The target is 3 beta-hydroxysteroid dehydrogenase/Delta 5-->4-isomerase from Mycolicibacterium chubuense.

Target sequence: MGDASLTTELGRVLVTGGSGFVGANLVTTLLDRGLEVRSFDRAPSPLSAHPRLETVEGDITDPEVVARAVAGIDTVIHTAAIIDLMGGASVTEEYRRRSFAVNVTGTENLVRAAQAAGVQRFVYTASNRFSNKDGLLAALGRGTTRRRGPSAPAS

Starting minibinder: MNEIERELIEEGIALFRILREVYDDPEEVIEDVLANIGEFHRPYLPDASPEAAREFARELRRRLEEEIQ

Folding the sequences together gives this model.
């Protein structure tokens, strides 16, 4: 039982950062709406087992792992920057630089994999706009109609 | 502007270029990059004033707007 219109629009959803605070709440919300969700994170998922939830543990900077995570996915929701805030014990300059480099590299791997797999929607979630699931849901509505699939300007 | 801020600007530009491959509206991408990079700026620069943070955000926006041209 769920939202048939939303399931048709989004298909199977990949949530990166799905073990973090924002990502896990988003995964829970999508599952409650009846969607099939794959959660991708380096950390184990804090969520109880669910028949429509698949969890994948992996490093977003590994393009081969990312390509597997994206396989069969219709919509990608990328929350990687939010993950670093939720795990944020380190304040060293080196850790912060590594986090930003990982975020950019991870986003590039994800975009490349989404393009190769024919993903229909790509939603990027900026970390400071989402402190709860209502903000994430509003951003999803904003992004779904403009992202008919990975695209770059043709020449 | 210090070296860390310059590096953050370059990373923001890289993220903008990546996201433009999947988003058609450049202004939306600018706002998303500013939100992401700006959120991390203050903790990395513990002596940064609110004015310095606003100056950084303005410079990053200016650089991203150059990418549209």
């Amino acid at each position: 039982m769920g939202d048939a219109s939303l399931t048709t629009e989004l298909g199977r959803v990949l949530v990166t950062g799905g073990s973090g605070f924002v990502g896990a709440n988003l995964v829970t919300t999508l599952l409650d709406r009846g969607l099939e969700v794959r959660s991708f994170d380096r950390a184990p998922s804090p969520l109880s087992a669910h028949p429509r939830l698949e969890t994948v543990e992996g490093d977003i900077t590994d393009p081969e792992v990312v390509a597997r995570a994206v396989a069969g996915i219709d919509t990608v929701i990328h929350t990687a920057a939010i993950i670093d805030l939720m795990g944020g014990a380190s304040v060293t300059e080196e850790y912060r630089r590594r986090s930003f480099a990982v975020n950019v590299t991870g986003t590039e791997n994800l975009v490349r994999a989404a393009q190769a797999a024919g993903v229909q929607r790509f939603v990027y979630t900026a970390s400071n706009r989402f402190s709860n699931k209502d903000g994430l849901l509003a951003a999803l509505g904003r992004g779904t109609t403009r992202r008919r699939g990975p695209s770059a300007p043709a020449s | 502007m210090n070296e860390i801020e310059r590096e953050l600007i370059e990373e923001g530009i890289a993220l903008f270029r990546i996201l433009r491959e999947v988003y058609d509206d450049p202004e939306e991408v600018i706002e998303d990059v500013l939100a992401n990079i700006g959120e991390f700026h203050r903790p990395y620069l513990p002596d940064a004033s609110p004015e310095a943070a606003r100056e950084f955000a303005r410079e990053l926006r200016r650089r991203l707007e150059e990418e549209i041209q």

All structures and binding effects described here are computed predictions rather than measurements.

## Variant 1: A14Q and D32N

Relative to the starting design, A14Q with D32N makes the predicted interaction neither stronger nor weaker. On the binder's first helix, A14 rests against target V104, which glutamine only grazes. On its second helix, N32 keeps the contact with target Y124 but, being uncharged, loses the salt bridges to R129 and R142. Those bridges seem dispensable in this setting. The starting sequence remains the working design.

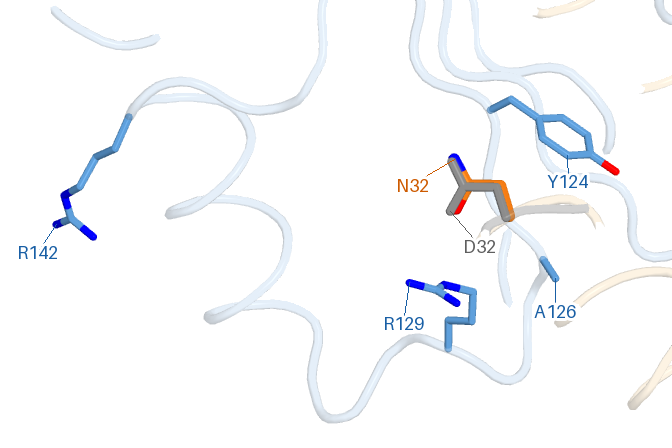
D32N beside target Y124, A126, R129 and R142, with the old side chain gray, the new one orange and target residues blue. Throughout, dashed lines are the polar contacts of just the one model drawn; the discussion ignores those that don't recur across predictions.

## Variant 2: E39R

Our model suggests that E39R hinders recognition of the target. E39, on the second helix, lies against target N128. With the charge reversed, the binder docks differently, and R39 meets target T28 and forms a salt bridge with the target's own D32. A new salt bridge need not mean a better complex, and the change is dropped.

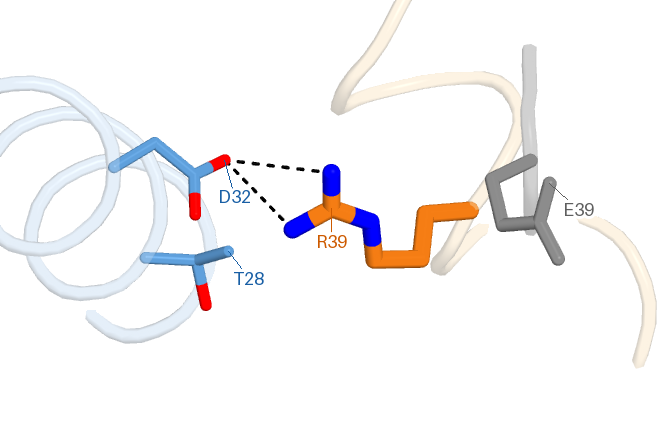
E39R with target T28 and D32, the old binder laid onto the new pose.

## Variant 3: Y23N and N36K

Adding Y23N and N36K should leave binding about the same. In the binder's connecting loop, N23 gives up tyrosine's hydrogen bonds to the backbone of target F122 and Y124. On the second helix, K36 stays against target Y124 but trades hydrogen bonds with N103 and Y124 for one to the T125 backbone. The lost bonds may be minor or compensated. Neither change is kept.

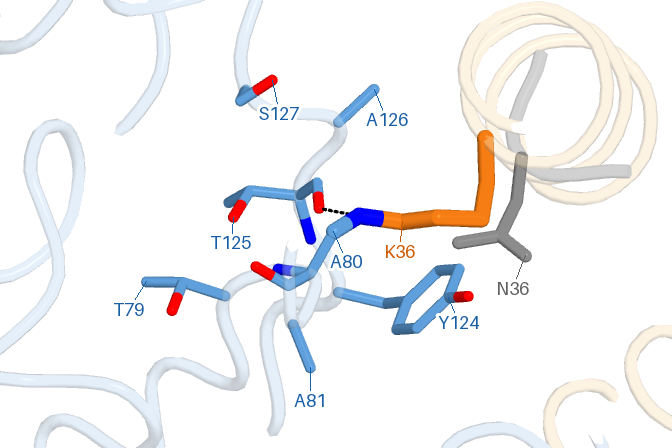
N36K among target A80, A81, Y124, T125 and A126.

## Variant 4: I18Y and E21I

As a result of I18Y and E21I, much predicted affinity is lost. In the working design, I18 nestles among V104, T107, E108 and V111 on a target helix, while E21 pairs with target R112. The variant cannot be placed reliably, so there are no new contacts to read. Tyrosine may fit poorly, and isoleucine cannot form a salt bridge, but their effects cannot be separated.

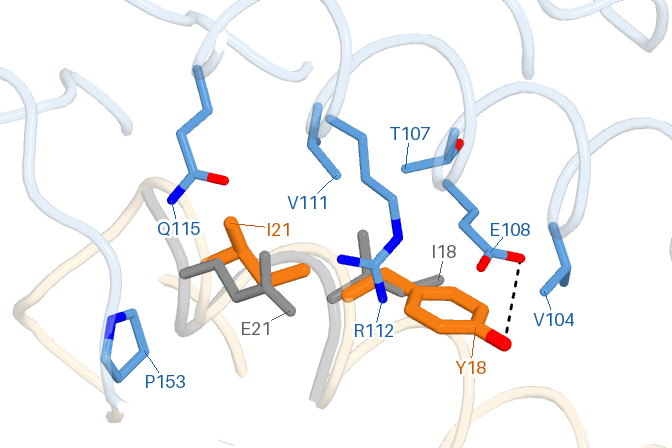
I18Y and E21I near target V104, T107, E108, V111 and R112.

## Variant 5: L15K and L19F

Predicted binding by the L15K and L19F variant trails far behind that of the working design. These first-helix leucines touch target T107 and Y124, respectively, and without them the model finds no dependable arrangement. Burying a charged lysine could be costly, as could accommodating a rigid ring.

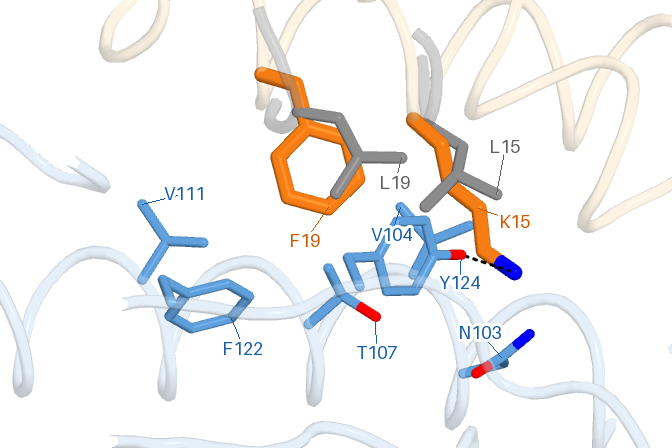
L15K and L19F near target T107, V111, F122 and Y124.

## Variant 6: L8F and L15F

The prediction for L8F with L15F is a large setback. Binder L8 ordinarily meets target F100, and L15 meets T107, but this variant's placement is uncertain. Both changes preserve hydrophobicity, which suggests that size or shape matters at one or both positions.

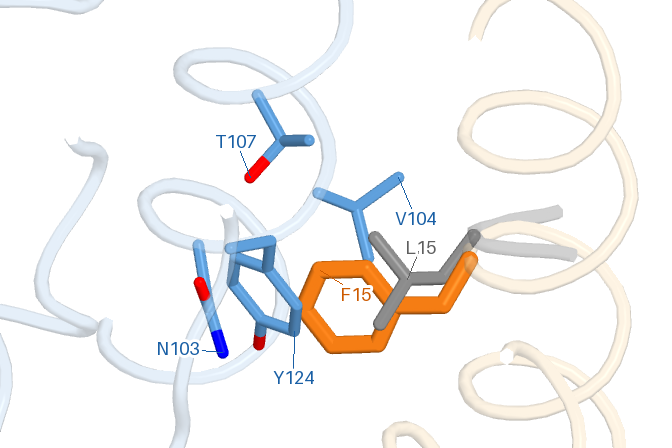
L15F beside target N103, V104, T107 and Y124.

## Variant 7: Y23N and F40Y

Relative to the working design, Y23N with F40Y makes the predicted interaction stronger. N23 loses the hydrogen bonds to the target backbone and only brushes target T144. On the second helix, Y40 sits against target A81, as phenylalanine did. Tyrosine adds a hydroxyl capable of hydrogen bonding, but these contacts do not explain the gain, and neither change is tested alone. Both enter the working design.

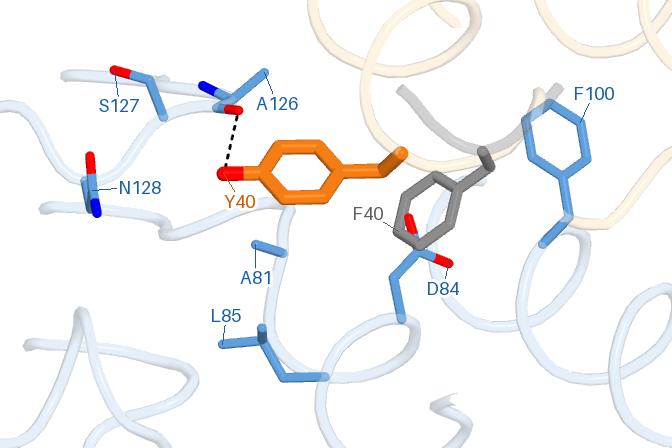
F40Y among target A81, D84, L85, F100 and N128.

## Variant 8: I18T and E39W

Our model suggests that I18T with E39W hinders recognition. T18 retains isoleucine's contacts with target T107, E108 and V111, though it offers less nonpolar surface. W39 leans on target I82, whereas glutamate skimmed A126 and S127. The binder shifts, separating its N36 from target A126, and new contacts elsewhere apparently do not compensate. The pair is discarded.

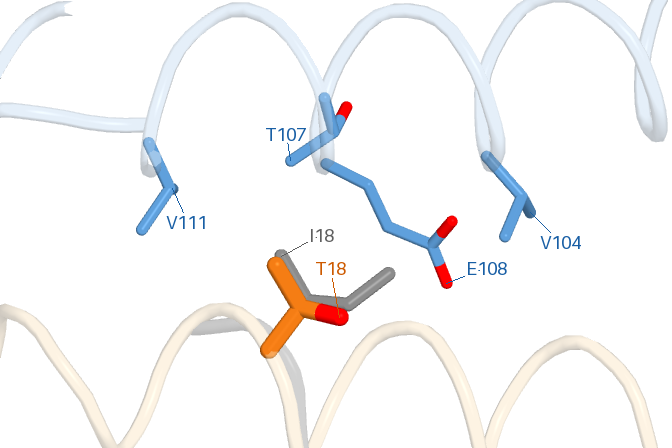
I18T beside target V104, T107, E108 and V111.

## Variant 9: E11V and G12L

Adding E11V and G12L to the first helix should make binding much weaker. V11 still touches target F100, and position 12 has no lasting target contact before or after, so the contacts leave the loss unexplained. Leucine might crowd the binder's own fold where glycine fitted, or valine might suit the helix less well than glutamate.

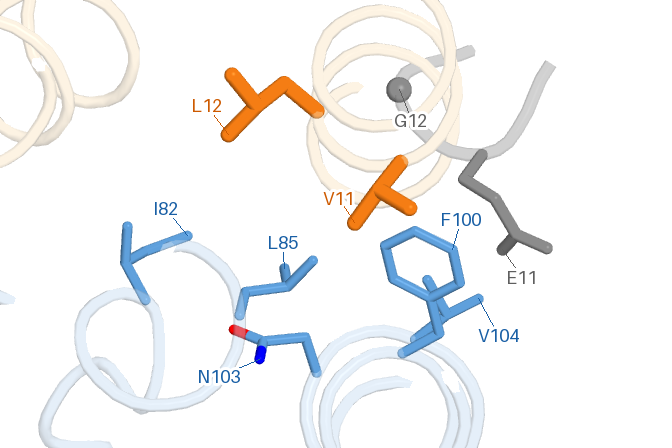
E11V and G12L near target I82, L85, F100, N103 and V104.

## Variant 10: E39K

As a result of E39K, predicted affinity is lost. Glutamate's glancing contacts with target A126 and S127 disappear, and the binder adopts a different pose in which lysine has no stable partner. Arginine also fares poorly here, so positive charge at position 39 may disfavor the original docking.

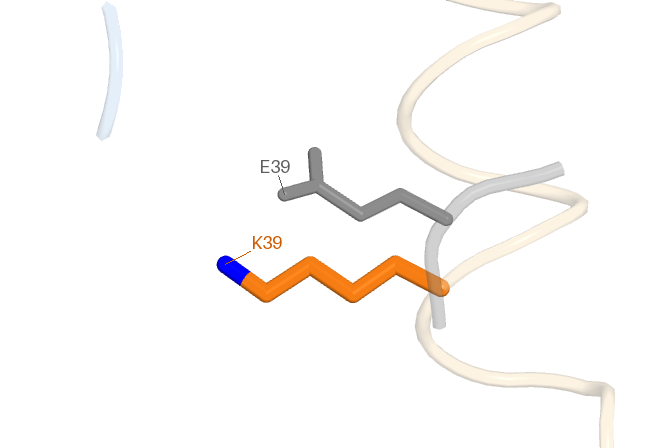
E39K with the old binder laid onto the new pose and no target residue close enough to draw.

## Variant 11: I18H and D32T

Modelled binding by the I18H and D32T variant falls far short of the working design's. I18 normally contacts target T107, E108 and V111, and binder D32 lies against target Y124. No trustworthy complex emerges with the replacements. A polar ring may be a poor substitute for isoleucine, although threonine, which is less suited to helices than many residues, could contribute.

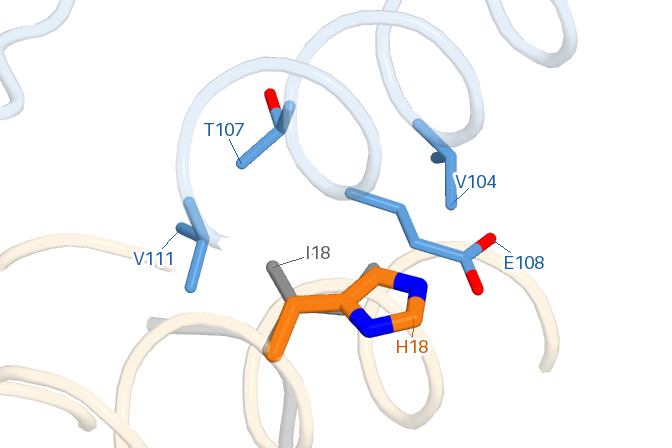
I18H beside target V104, T107, E108 and V111.

## Variant 12: E21R

The prediction for E21R is an improvement. By now E21, near the end of the first helix, makes only faint contact with target V111 and Q115. Arginine lies along V111, R112 and Q115, and hydrogen bonds to Q115, including through backbone. Its reach and hydrogen bonding appear to outweigh the nearby positive charge of target R112. Elsewhere, binder E11 and Y44 gain hydrogen bonds to target N103 and S99. E21R is carried forward.

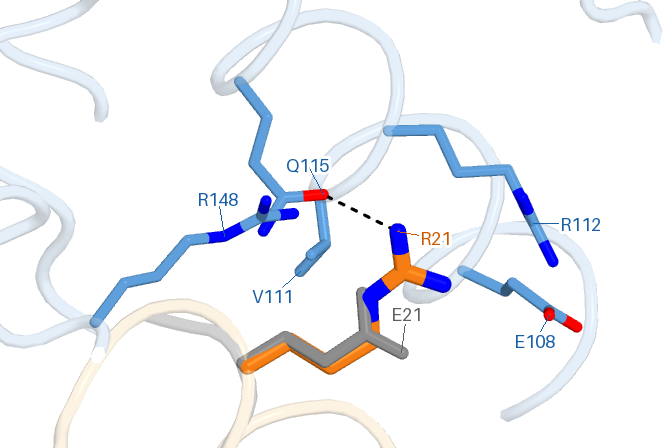
E21R near target E108, V111, R112 and Q115.

## Variant 13: P43V and Y44F

Relative to the working design, P43V with Y44F strengthens the predicted interaction. Both second-helix positions let go of target I83, leaving V43 without a regular partner. F44 keeps target V91 and R96, adds Y95, and rests against S99 instead of hydrogen bonding to it. This patch may prefer a plain aromatic ring, or removing proline may steady the helix. Both changes are kept, and the credit belongs to the pair.

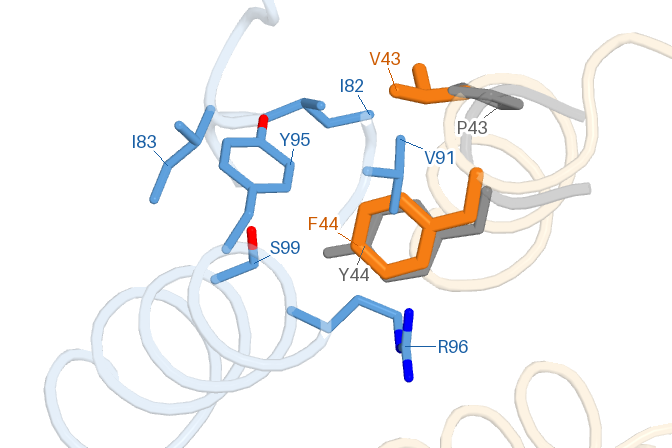
P43V and Y44F near target I83, V91, Y95, R96 and S99.

## Variant 14: R21I and D32E

Our model suggests that R21I with D32E greatly hinders recognition. I21 touches only target V111, giving up R112 and the hydrogen bonds to Q115. E32 retains target Y124 and the R129 salt bridge while reaching T125 and the A126 backbone. Losing arginine's network is a plausible cause, given variant 12, but the longer acid may carry its own cost.

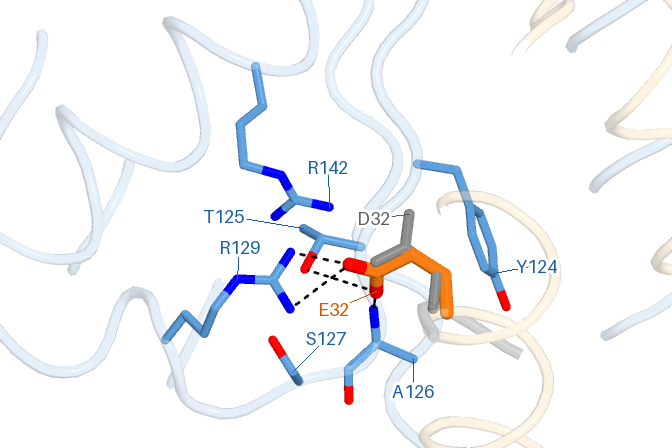
D32E beside target Y124, T125, A126 and R129.

## Variant 15: E7D and L15D

Adding E7D and L15D should make binding far weaker. Shortening binder E7 exchanges a salt bridge to target R96 for contact with F100. D15 hydrogen bonds to target Y124 in place of leucine's contact with T107. That bond may not repay the cost of stripping water from a carboxylate, though either change could be responsible.

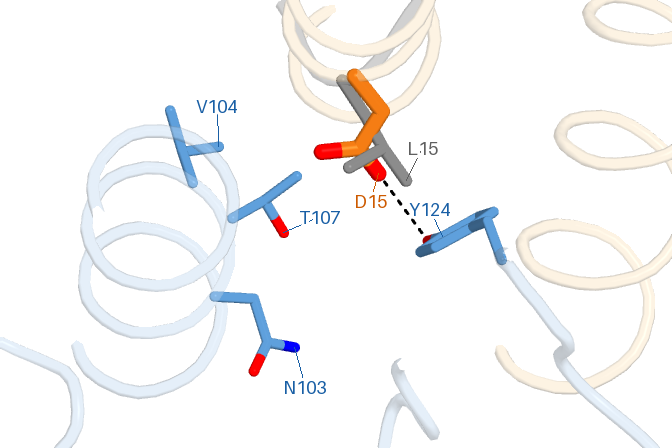
L15D beside target N103, V104, T107 and Y124.

## Variant 16: E11D and I18Y

With E11D and I18Y, predicted affinity drops sharply. D11 keeps target V104 but loses F100. Y18 touches target V104 and hydrogen bonds to E108, but leaves T107 and V111 as the binder shifts. Every replacement of I18 so far accompanies a loss, suggesting a close fit for isoleucine, although each comes with a second change.

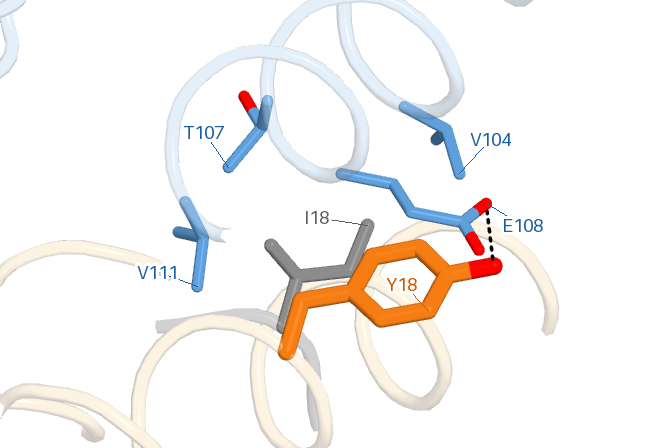
I18Y beside target V104, T107, E108 and V111.

## Variant 17: A14R

Computed binding by the A14R variant resembles that of the working design. Arginine settles against target V104, which alanine now only grazes, while binder E11 loses its contact there. One contact seems to substitute for the other, and A14 stays.

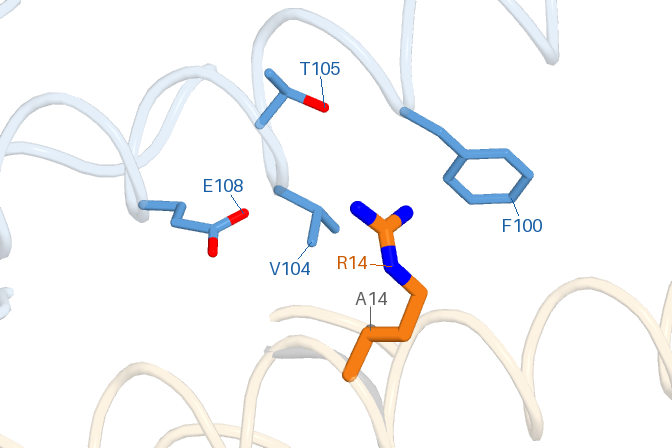
A14R near target F100, V104, T105 and E108.

## Variant 18: M1P and A14R

M1P with A14R is predicted to be neutral. The binder's first residue stays clear of lasting target contact in either form. R14 again meets target V104 and this time forms a salt bridge with E108, while binder Y40 loses a hydrogen bond to the target's A81 backbone. Surface salt bridges often add little because water competes for both charges. Neither change is adopted.

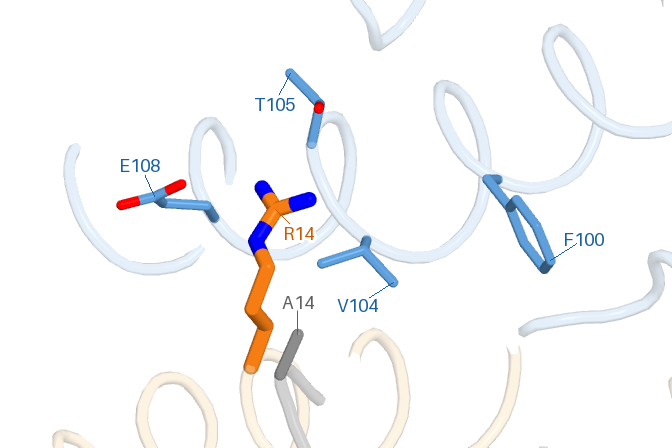
A14R with target F100, V104, T105 and E108.

## Variant 19: D32M and N36D

Relative to the working design, D32M with N36D weakens the predicted interaction. Both positions still touch target Y124, but M32 cannot form the salt bridge to R129. D36 keeps the hydrogen bond to target Y124 and loses that to N103, perhaps because aspartate lacks asparagine's donor group. Either loss could matter, and the pair is dropped.

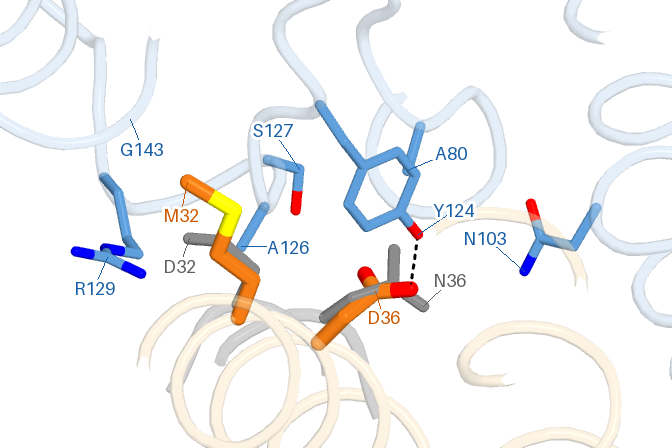
D32M and N36D near target N103, Y124, A126 and R129.

## The resulting design

The best design is variant 13, which carries E21R, Y23N, F40Y, P43V and Y44F. It is predicted to bind far better than the starting design, and its interface is modelled with confidence.

Final sequence: MNEIERELIEEGIALFRILRRVNDDPEEVIEDVLANIGEYHRVFLPDASPEAAREFARELRRRLEEEIQ

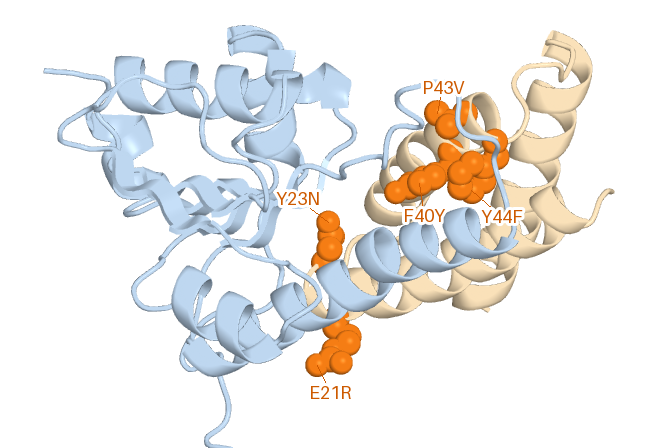
The final complex, with the target pale blue, the binder pale orange and side chains that differ from the start as orange spheres.

## What the predictions favor

On the binder's first helix, the predictions favor aliphatic side chains at L15, I18, L19 and V22, facing target T107, V111, F122 and Y124. Longer charged residues flank them: E7 pairs with target R96, E11 lies across F100 and V104, and R21 hydrogen bonds to Q115. Arginine at 21 is the only gain traced to a single change.

On the second helix, they favor keeping the acid D32 near target R129 and the amide N36 between N103 and Y124. Aromatic rings complete the interface, with Y40 bonding to the target's A81 backbone and F44 resting among V91, Y95, R96 and S99. Binder positions 1, 14 and 23 appear tolerant of the changes tried.

The predictions argue against positive charge at binder position 39. With less certainty, because the evidence comes from paired changes, they also discourage rings or polar groups at 15 and 18, added bulk at 8, 12 and 19, shorter acids at 7 and 11, and giving up arginine at 21.